Student: The target is a DUF6508 domain-containing protein from Neobacillus. Its site is mostly helical, with adjoining loops and strands, and the binder is an antibody Fv, numbered sequentially along each chain.

Target: MNYKKQIDYIPYFANDKTEFCKWISGYPNYDDRLGDFINSIYETDLLKKDYLDDINGKITDKDIIKAIPTSNFELLKSILTYYVRQERFCDGIWAMAAKEKVFLKILYRLREIVGQ

Starting design: VH: DVQLQESGPSLVKPSQTLSLTCSVTGDSITINDLSWIRKFPGNRLEYMGYVDWRDETDYNPSLKSRISITRDTSKNQYYLDLNSVTTEDTATYYCANLSSGYWGQGTLVTVSA VL: DIVLTQSPATLSVTPGNSVSLSCRASQSVRYLLHWYQQKSHESPRLLIKAASTLHSGIPSRFSGSGSGTDFTLSINSVETEDFGMYFCQQVYSDSATFGGGTKLEIK

Co-folded model of the target and the binder:
Amino acid sequence: MNYKKQIDYIPYFANDKTEFCKWISGYPNYDDRLGDFINSIYETDLLKKDYLDDINGKITDKDIIKAIPTSNFELLKSILTYYVRQERFCDGIWAMAAKEKVFLKILYRLREIVGQ
Amino acid sequence: DVQLQESGPSLVKPSQTLSLTCSVTGDSITINDLSWIRKFPGNRLEYMGYVDWRDETDYNPSLKSRISITRDTSKNQYYLDLNSVTTEDTATYYCANLSSGYWGQGTLVTVSA
Amino acid sequence: DIVLTQSPATLSVTPGNSVSLSCRASQSVRYLLHWYQQKSHESPRLLIKAASTLHSGIPSRFSGSGSGTDFTLSINSVETEDFGMYFCQQVYSDSATFGGGTKLEIK
């Protein structure tokens, strides 16, 4: 599987000036490129159906983000899946993950693992 | 402003399929995923499942063998099918966008012979 | 399966007093917990999202706190329209379980 399309988002997430969403009447209006990134993830094998099995009991809630730089491929997929799918329950998760550099850290680690 | 409204039969016989529709109306906000939740007599809430903008579904494991959630984007409608119902499926059924906190008004479905 | 235990089951309060409602998770859900109010014959109303974020249009007398396994909904100076059921929901896992609720009633 080729992940170049996703890894090429690194400059987008690394840019501190990017406005990832605008909050309109308490609801997120996402930047189109963030939505495109999320949709691109669904075109890959990076999403795991049983993603919580790798998270529950293996890392603390405080340390999920701290675990990204040293995670293996299966754990990295589970962490990515967690942030991608959490939006269905809580609006704004994608914007927070972008703003707090969570997606950036995931993409850096993905690039390391796959040698790009 | 977004409004969600459940519709369907109020009475279903045991062994039949319970079928409900959620209609989404309102301006500017795009609802493109939707969950179904039910409230049993005695005030217990149960998450049933959802469908997203890619038609991917996730179902409560307790219901997975008999639940189907679908959508029709041309009608802005979402559907719940629950097969082989029993009297234990008597509940008020809600559709909701849980991420944004929009809920329908709910519809009581009684399963009785 | 993540179980949410709400306590007390019933809380009687005189309007004007302040109260705190507890929700405890069987395992950590980080900050991913919502609070709802449900009055008789109404649908649930989202009050607090992600443990502590006040939802749009909710009065500032409502607040939420906690993370991990222990969460609190606080209502400062309870008003007569606040009586009803209160539920927590974890949104960490796919089961998205709800607590059993706390009934807030007039003393």

Tutor: Every structure and binding effect we discuss is computed rather than measured. Each candidate is compared with the current lead, initially the starting design.

Student: What happens in VL with S to N at position 93 and D to S at position 94?

Tutor: Predicted binding is weaker, so neither stays. In CDR-L3, N93 settles against target L52, but S94 gives up the aspartate's salt bridge to target R88. The bridge from VH D52 to target R85 also goes, as do VH W53's contacts with target I38 and N39. Lost charge pairing may outweigh the added packing.

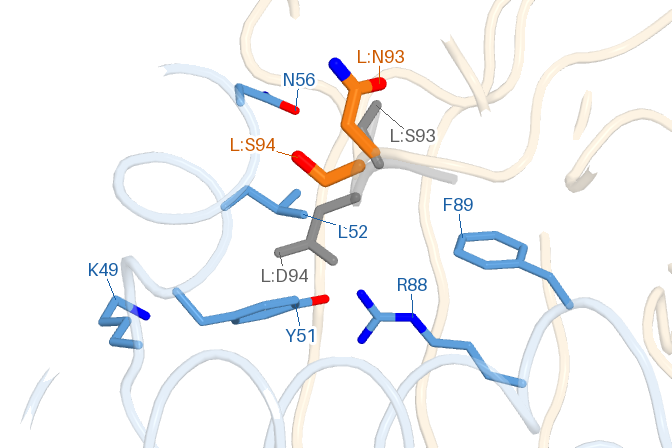
VL S to N at position 93 and D to S at position 94 near target L52 and R88, with old side chains gray, new ones orange and target residues blue. In every panel, a dashed line is a polar contact in that particular model; only those that persist from model to model count as bonds in the text.

Student: And VH S to A at position 100 with VL Y to F at position 92?

Tutor: The predicted effect is about neutral, and the current lead stands. VH A100, in CDR-H3, loses contact with target Y27, and VL F92 lacks the hydroxyl to hydrogen-bond with target N56. New packing between VH E56 and target Y42 may compensate.

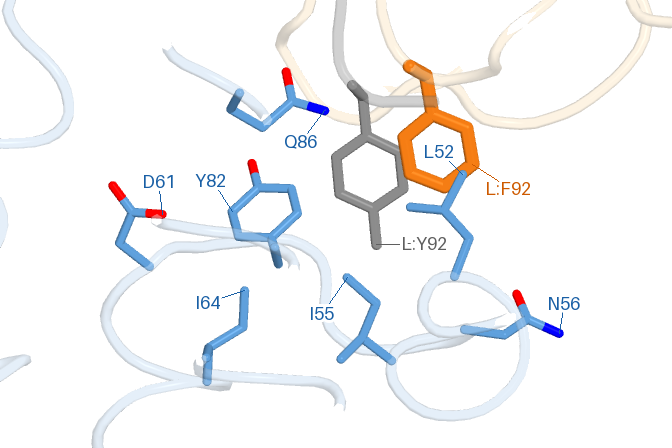
VL Y to F at position 92, with target L52, N56 and Q86.

Student: What about VH S to Y at position 99, plus VL L to W at position 32 and A to V at position 96?

Tutor: This candidate is far less likely to bind, by the model. VH S99 lies along target R88 to D91, VL L32 meets target Y82 and Q86, and VL A96 meets target F89. Enlarging all three may crowd the interface, but no reliable structure emerges to show it.

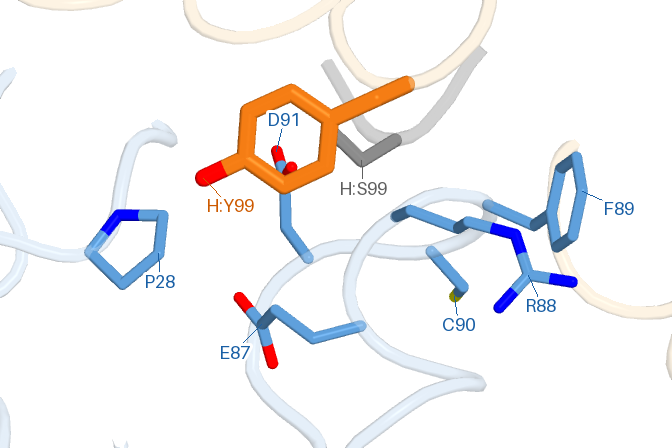
VH S to Y at position 99, beside target R88, F89, C90 and D91.

Student: In VL, how do R to V at position 30 and L to G at position 32 fare?

Tutor: They are expected to hurt. In CDR-L1, V30 touches target D61 and I64 but loses arginine's hydrogen bond to Y82. Glycine has no side chain to replace leucine against target Y82 and Q86. VH W53 also loses target I38 and N39, so the cost may be spread out.

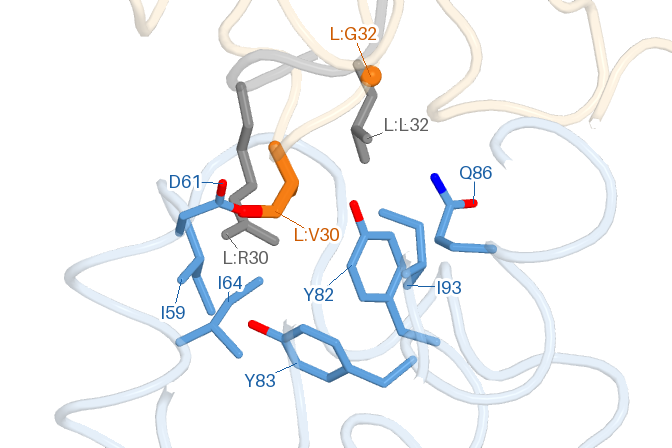
VL R to V at position 30 and L to G at position 32, with target D61, I64, Y82 and Q86.

Student: Suppose VL takes H to F at position 34 and S to N at position 56?

Tutor: Predicted binding is much weaker. VL H34 hydrogen-bonds to the backbone of target F89 and touches C90, while VL S56, in CDR-L2, only grazes target S25 and G26. Phenylalanine cannot make that bond, a plausible cause, though the new arrangement is uncertain.

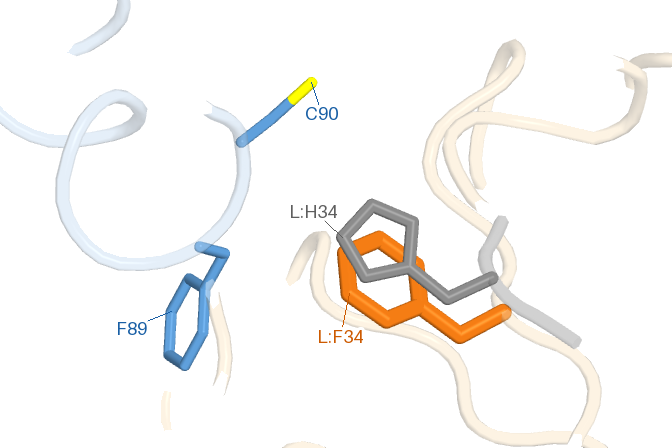
VL H to F at position 34, beside target F89 and C90.

Student: What of VH L to E at position 98 with VL Y to I at position 31?

Tutor: The predicted effect is strongly negative. VH L98 rests against target F89, whereas VL Y31 just brushes target I93 and M96. Burying a charge beside the F89 ring could be costly, but the new contacts cannot be read reliably.

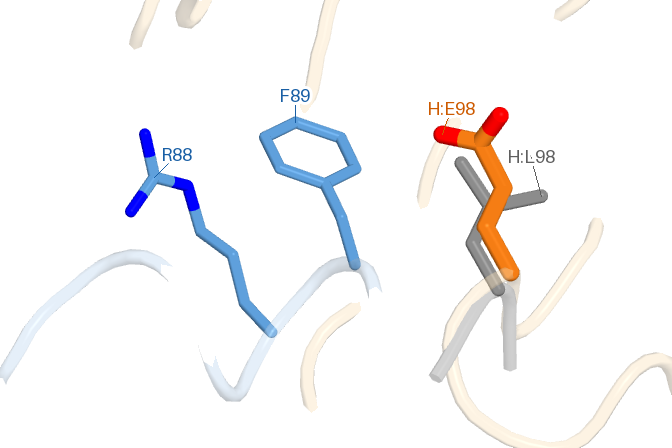
VH L to E at position 98, with target R88 and F89.

Student: And VH S to A at position 99 with VL Y to F at position 92?

Tutor: Predicted binding is essentially unchanged, so neither is adopted. VH A99 still fits against target F89, C90 and D91, without serine's backbone hydrogen bonds to R88 and D91. VL F92 trades its hydrogen bond for broader packing on target L52, I55, N56 and Y82, perhaps an even exchange.

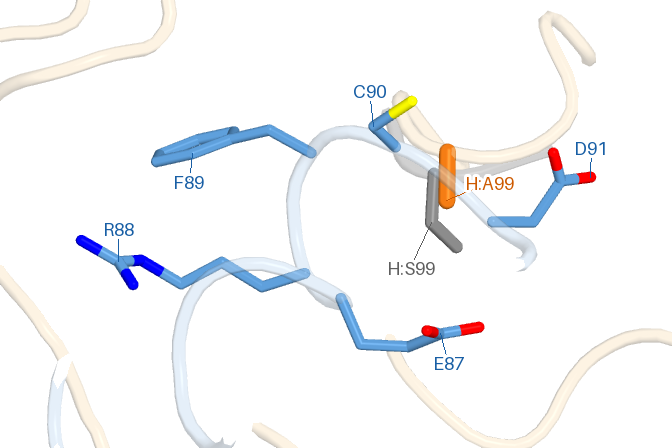
VH S to A at position 99, near target R88, F89, C90 and D91.

Student: How about VH I to Q at position 29 and VL V to L at position 91?

Tutor: The pair is expected to hurt. In CDR-H1, polar Q29 loses isoleucine's hydrophobic contact with target Y27. VL L91 meets target F89 as valine does, so its extra bulk finds no new partner.

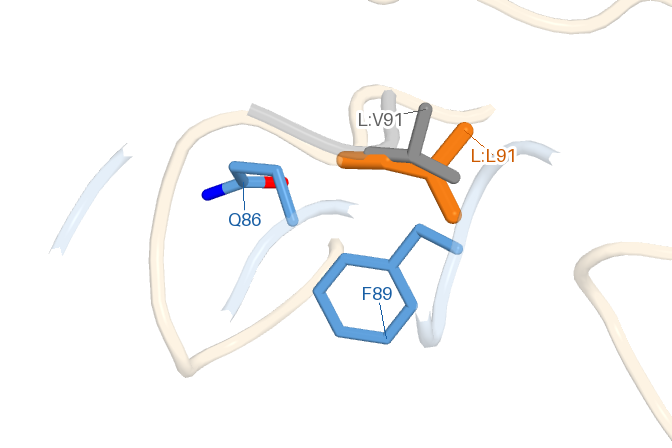
VL V to L at position 91, with target Q86 and F89.

Student: What follows from VH Y to E at position 50 and VL Y to L at position 31?

Tutor: Binding is less likely, by the model. VH Y50, in CDR-H2, lies against target R88, while VL Y31 makes only glancing contact. Glutamate could in principle pair with arginine, but no dependable placement supports that here. Losing the ring may matter.

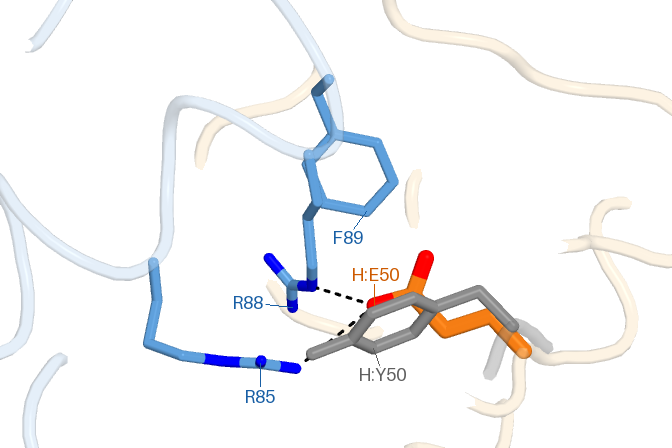
VH Y to E at position 50, near target R85, R88 and F89.

Student: And VH E to I at position 56 with VL R to L at position 30?

Tutor: Predicted binding is stronger, and this becomes the current lead. VH I56 reaches target Y42, where glutamate has no stable contact. VL L30 exchanges arginine's contact with target D61 and hydrogen bond to Y82 for packing against K58, I59 and Y82. Added hydrophobic contact may explain the gain, although VH W53 loses target I38.

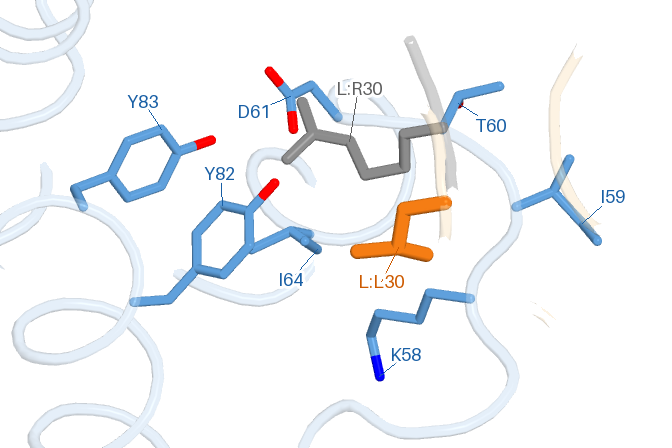
VL R to L at position 30, with target K58, I59, D61 and Y82.

Student: What about VH S to H at position 99, with VL K to S at position 49 and Y to R at position 92?

Tutor: These are expected to hurt badly. Serine cannot keep the salt bridge from VL framework K49 to target D91. Histidine may crowd the target's F89 to D91 loop, and arginine puts a charge where VL Y92 meets target L52. All this is inference, as the complex is not confidently modelled.

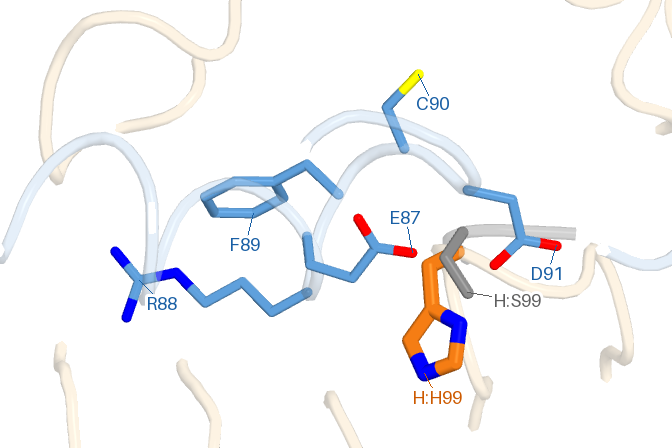
VH S to H at position 99, beside target F89, C90 and D91.

Student: In VL, what do L to Q at position 32 and A to G at position 96 do?

Tutor: Predicted binding is far weaker. VL Q32 gains a hydrogen bond to target Y82 but loses Q86, and VL G96 lacks the methyl that touches target F89. Neither the new bond nor VH W53's return to target I38 appears to repay the lost packing.

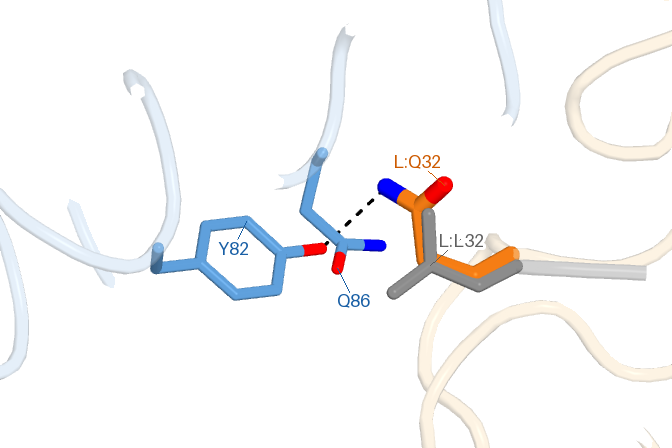
VL L to Q at position 32, with target Y82 and Q86.

Student: And in VH, L to I at position 98 with S to A at position 99?

Tutor: The predicted effect is strongly positive, and both enter the current lead. VH I98 still meets target F89. VH A99 keeps the packing on target F89, C90 and D91 but loses the backbone bond to D91, while VL Y92 gains target I55. These contacts hardly explain so large a gain. A better fit around F89 is possible, but neither change appears alone.

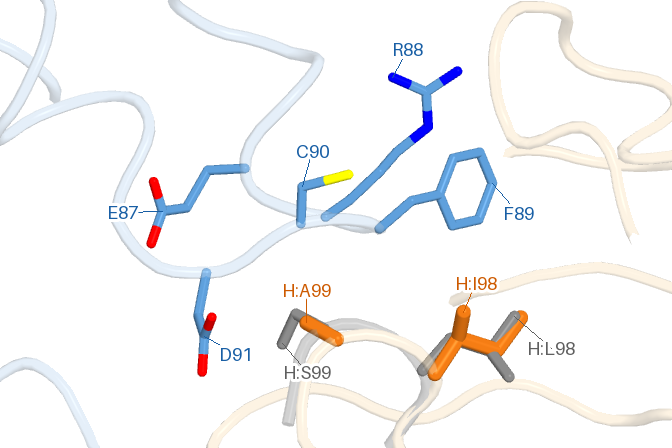
VH L to I at position 98 and S to A at position 99, with target F89, C90 and D91.

Student: How do VH W to S at position 53 and VL L to P at position 32 fare?

Tutor: The candidate is much less likely to bind, by the model. Serine gives up VH W53's packing on target I38 and W94 and its hydrogen bond to N39. VL P32 keeps target Q86 but loses Y82, which VL Y92 picks up. Removing the large ring may leave a gap, and proline may strain CDR-L1.

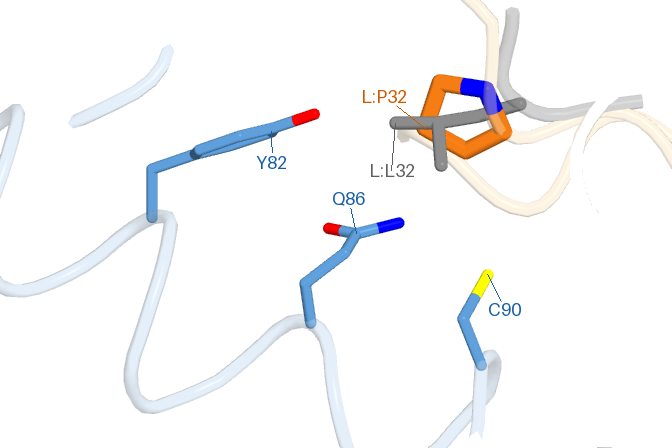
VL L to P at position 32, near target Y82, Q86 and C90.

Student: What of VH T to R at position 30 and R to K at position 54, with VL Y to L at position 92?

Tutor: Together they are expected to help, and all join the current lead. Unlike threonine, VH R30 reaches the target, bonding to the I24 backbone and lying against Y27. VH K54 keeps target Y42 and hydrogen-bonds to N39, while VH W53 now only packs on N39 and leaves W94. VL L92 keeps target L52 but drops I55, N56 and Q86. VH Y50 adds a hydrogen bond to target R88 and contact with F89, so gains in VH may outweigh the losses.

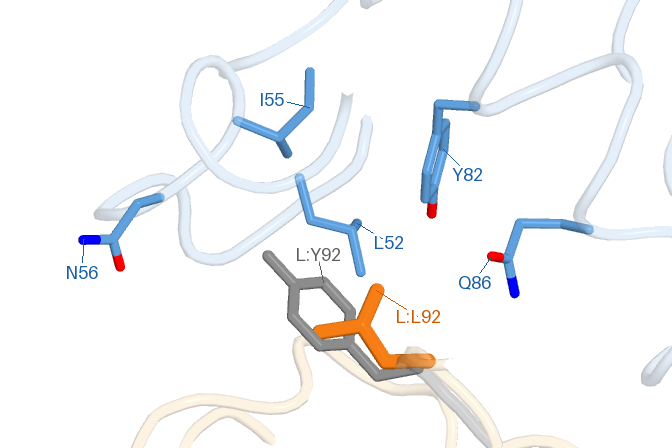
VL Y to L at position 92, with target L52, I55, N56 and Q86.

Student: And VH D to A at position 33, with VL Y to F at position 31 and D to E at position 94?

Tutor: Predicted binding is about the same, so the current lead stays. VH A33 still touches target R88, and VL E94 preserves the salt bridge to it. VL F31 loses a hydrogen bond to target D61 but adds I93. VH N32 gains target R88 and VL L92 gains target Y82, with no evident net benefit.

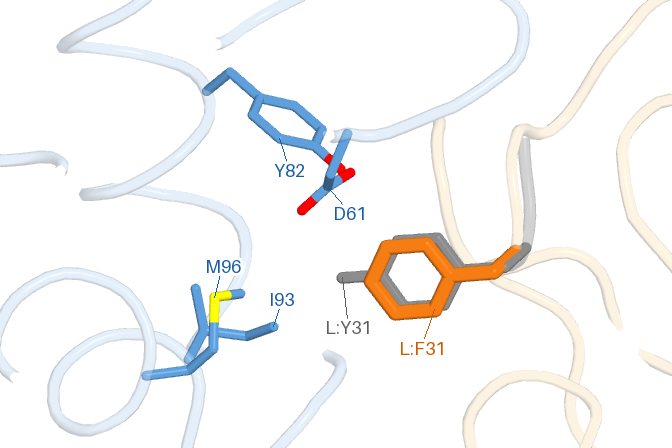
VL Y to F at position 31, near target D61, I93 and M96.

Student: Which design is best overall?

Tutor: The current lead, whose predicted binding is far stronger than the starting design's. It carries VH R30, K54, I56, I98 and A99, with VL L30 and L92.

Its sequence: VH: DVQLQESGPSLVKPSQTLSLTCSVTGDSIRINDLSWIRKFPGNRLEYMGYVDWKDITDYNPSLKSRISITRDTSKNQYYLDLNSVTTEDTATYYCANIASGYWGQGTLVTVSA VL: DIVLTQSPATLSVTPGNSVSLSCRASQSVLYLLHWYQQKSHESPRLLIKAASTLHSGIPSRFSGSGSGTDFTLSINSVETEDFGMYFCQQVLSDSATFGGGTKLEIK

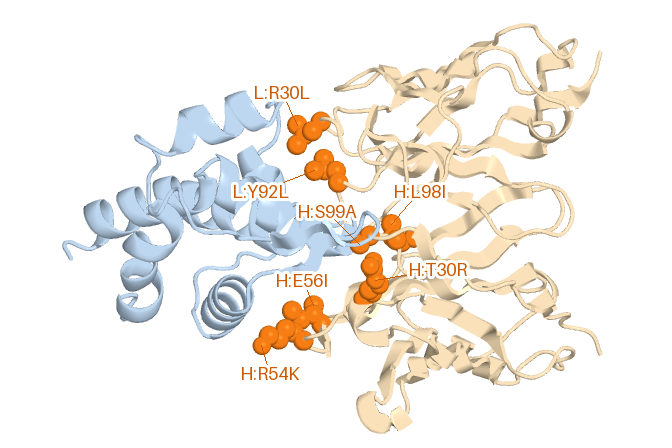
The whole final complex, with the target pale blue, the binder pale orange and side chains that differ from the start as orange spheres.

Student: So what does this target want from a binder?

Tutor: The predictions favor compact nonpolar side chains around target F89: VH I98 and A99, and VL V91 and A96. Polar partners surround them, with VL H34 bonding to the F89 backbone, and VH D52, VL D94 and VL K49 pairing with target R85, R88 and D91 respectively. Glutamate also seems acceptable at VL 94.

Further out, they favor aromatic VH Y50 against target R88, hydrophobic VH W53 and I56 near target Y42, and leucines at VL 30 and 32 against target Y82. Long hydrogen-bond donors at VH 30 and 54 reach target I24 and N39.

Because the changes come in groups, individual blame is tentative. Still, the predictions argue against bulky rings at VH 99, glutamate at VH 50 or 98, removing the salt bridges or VL H34, and stripping packing from VH 53, VL 32 or VL 96.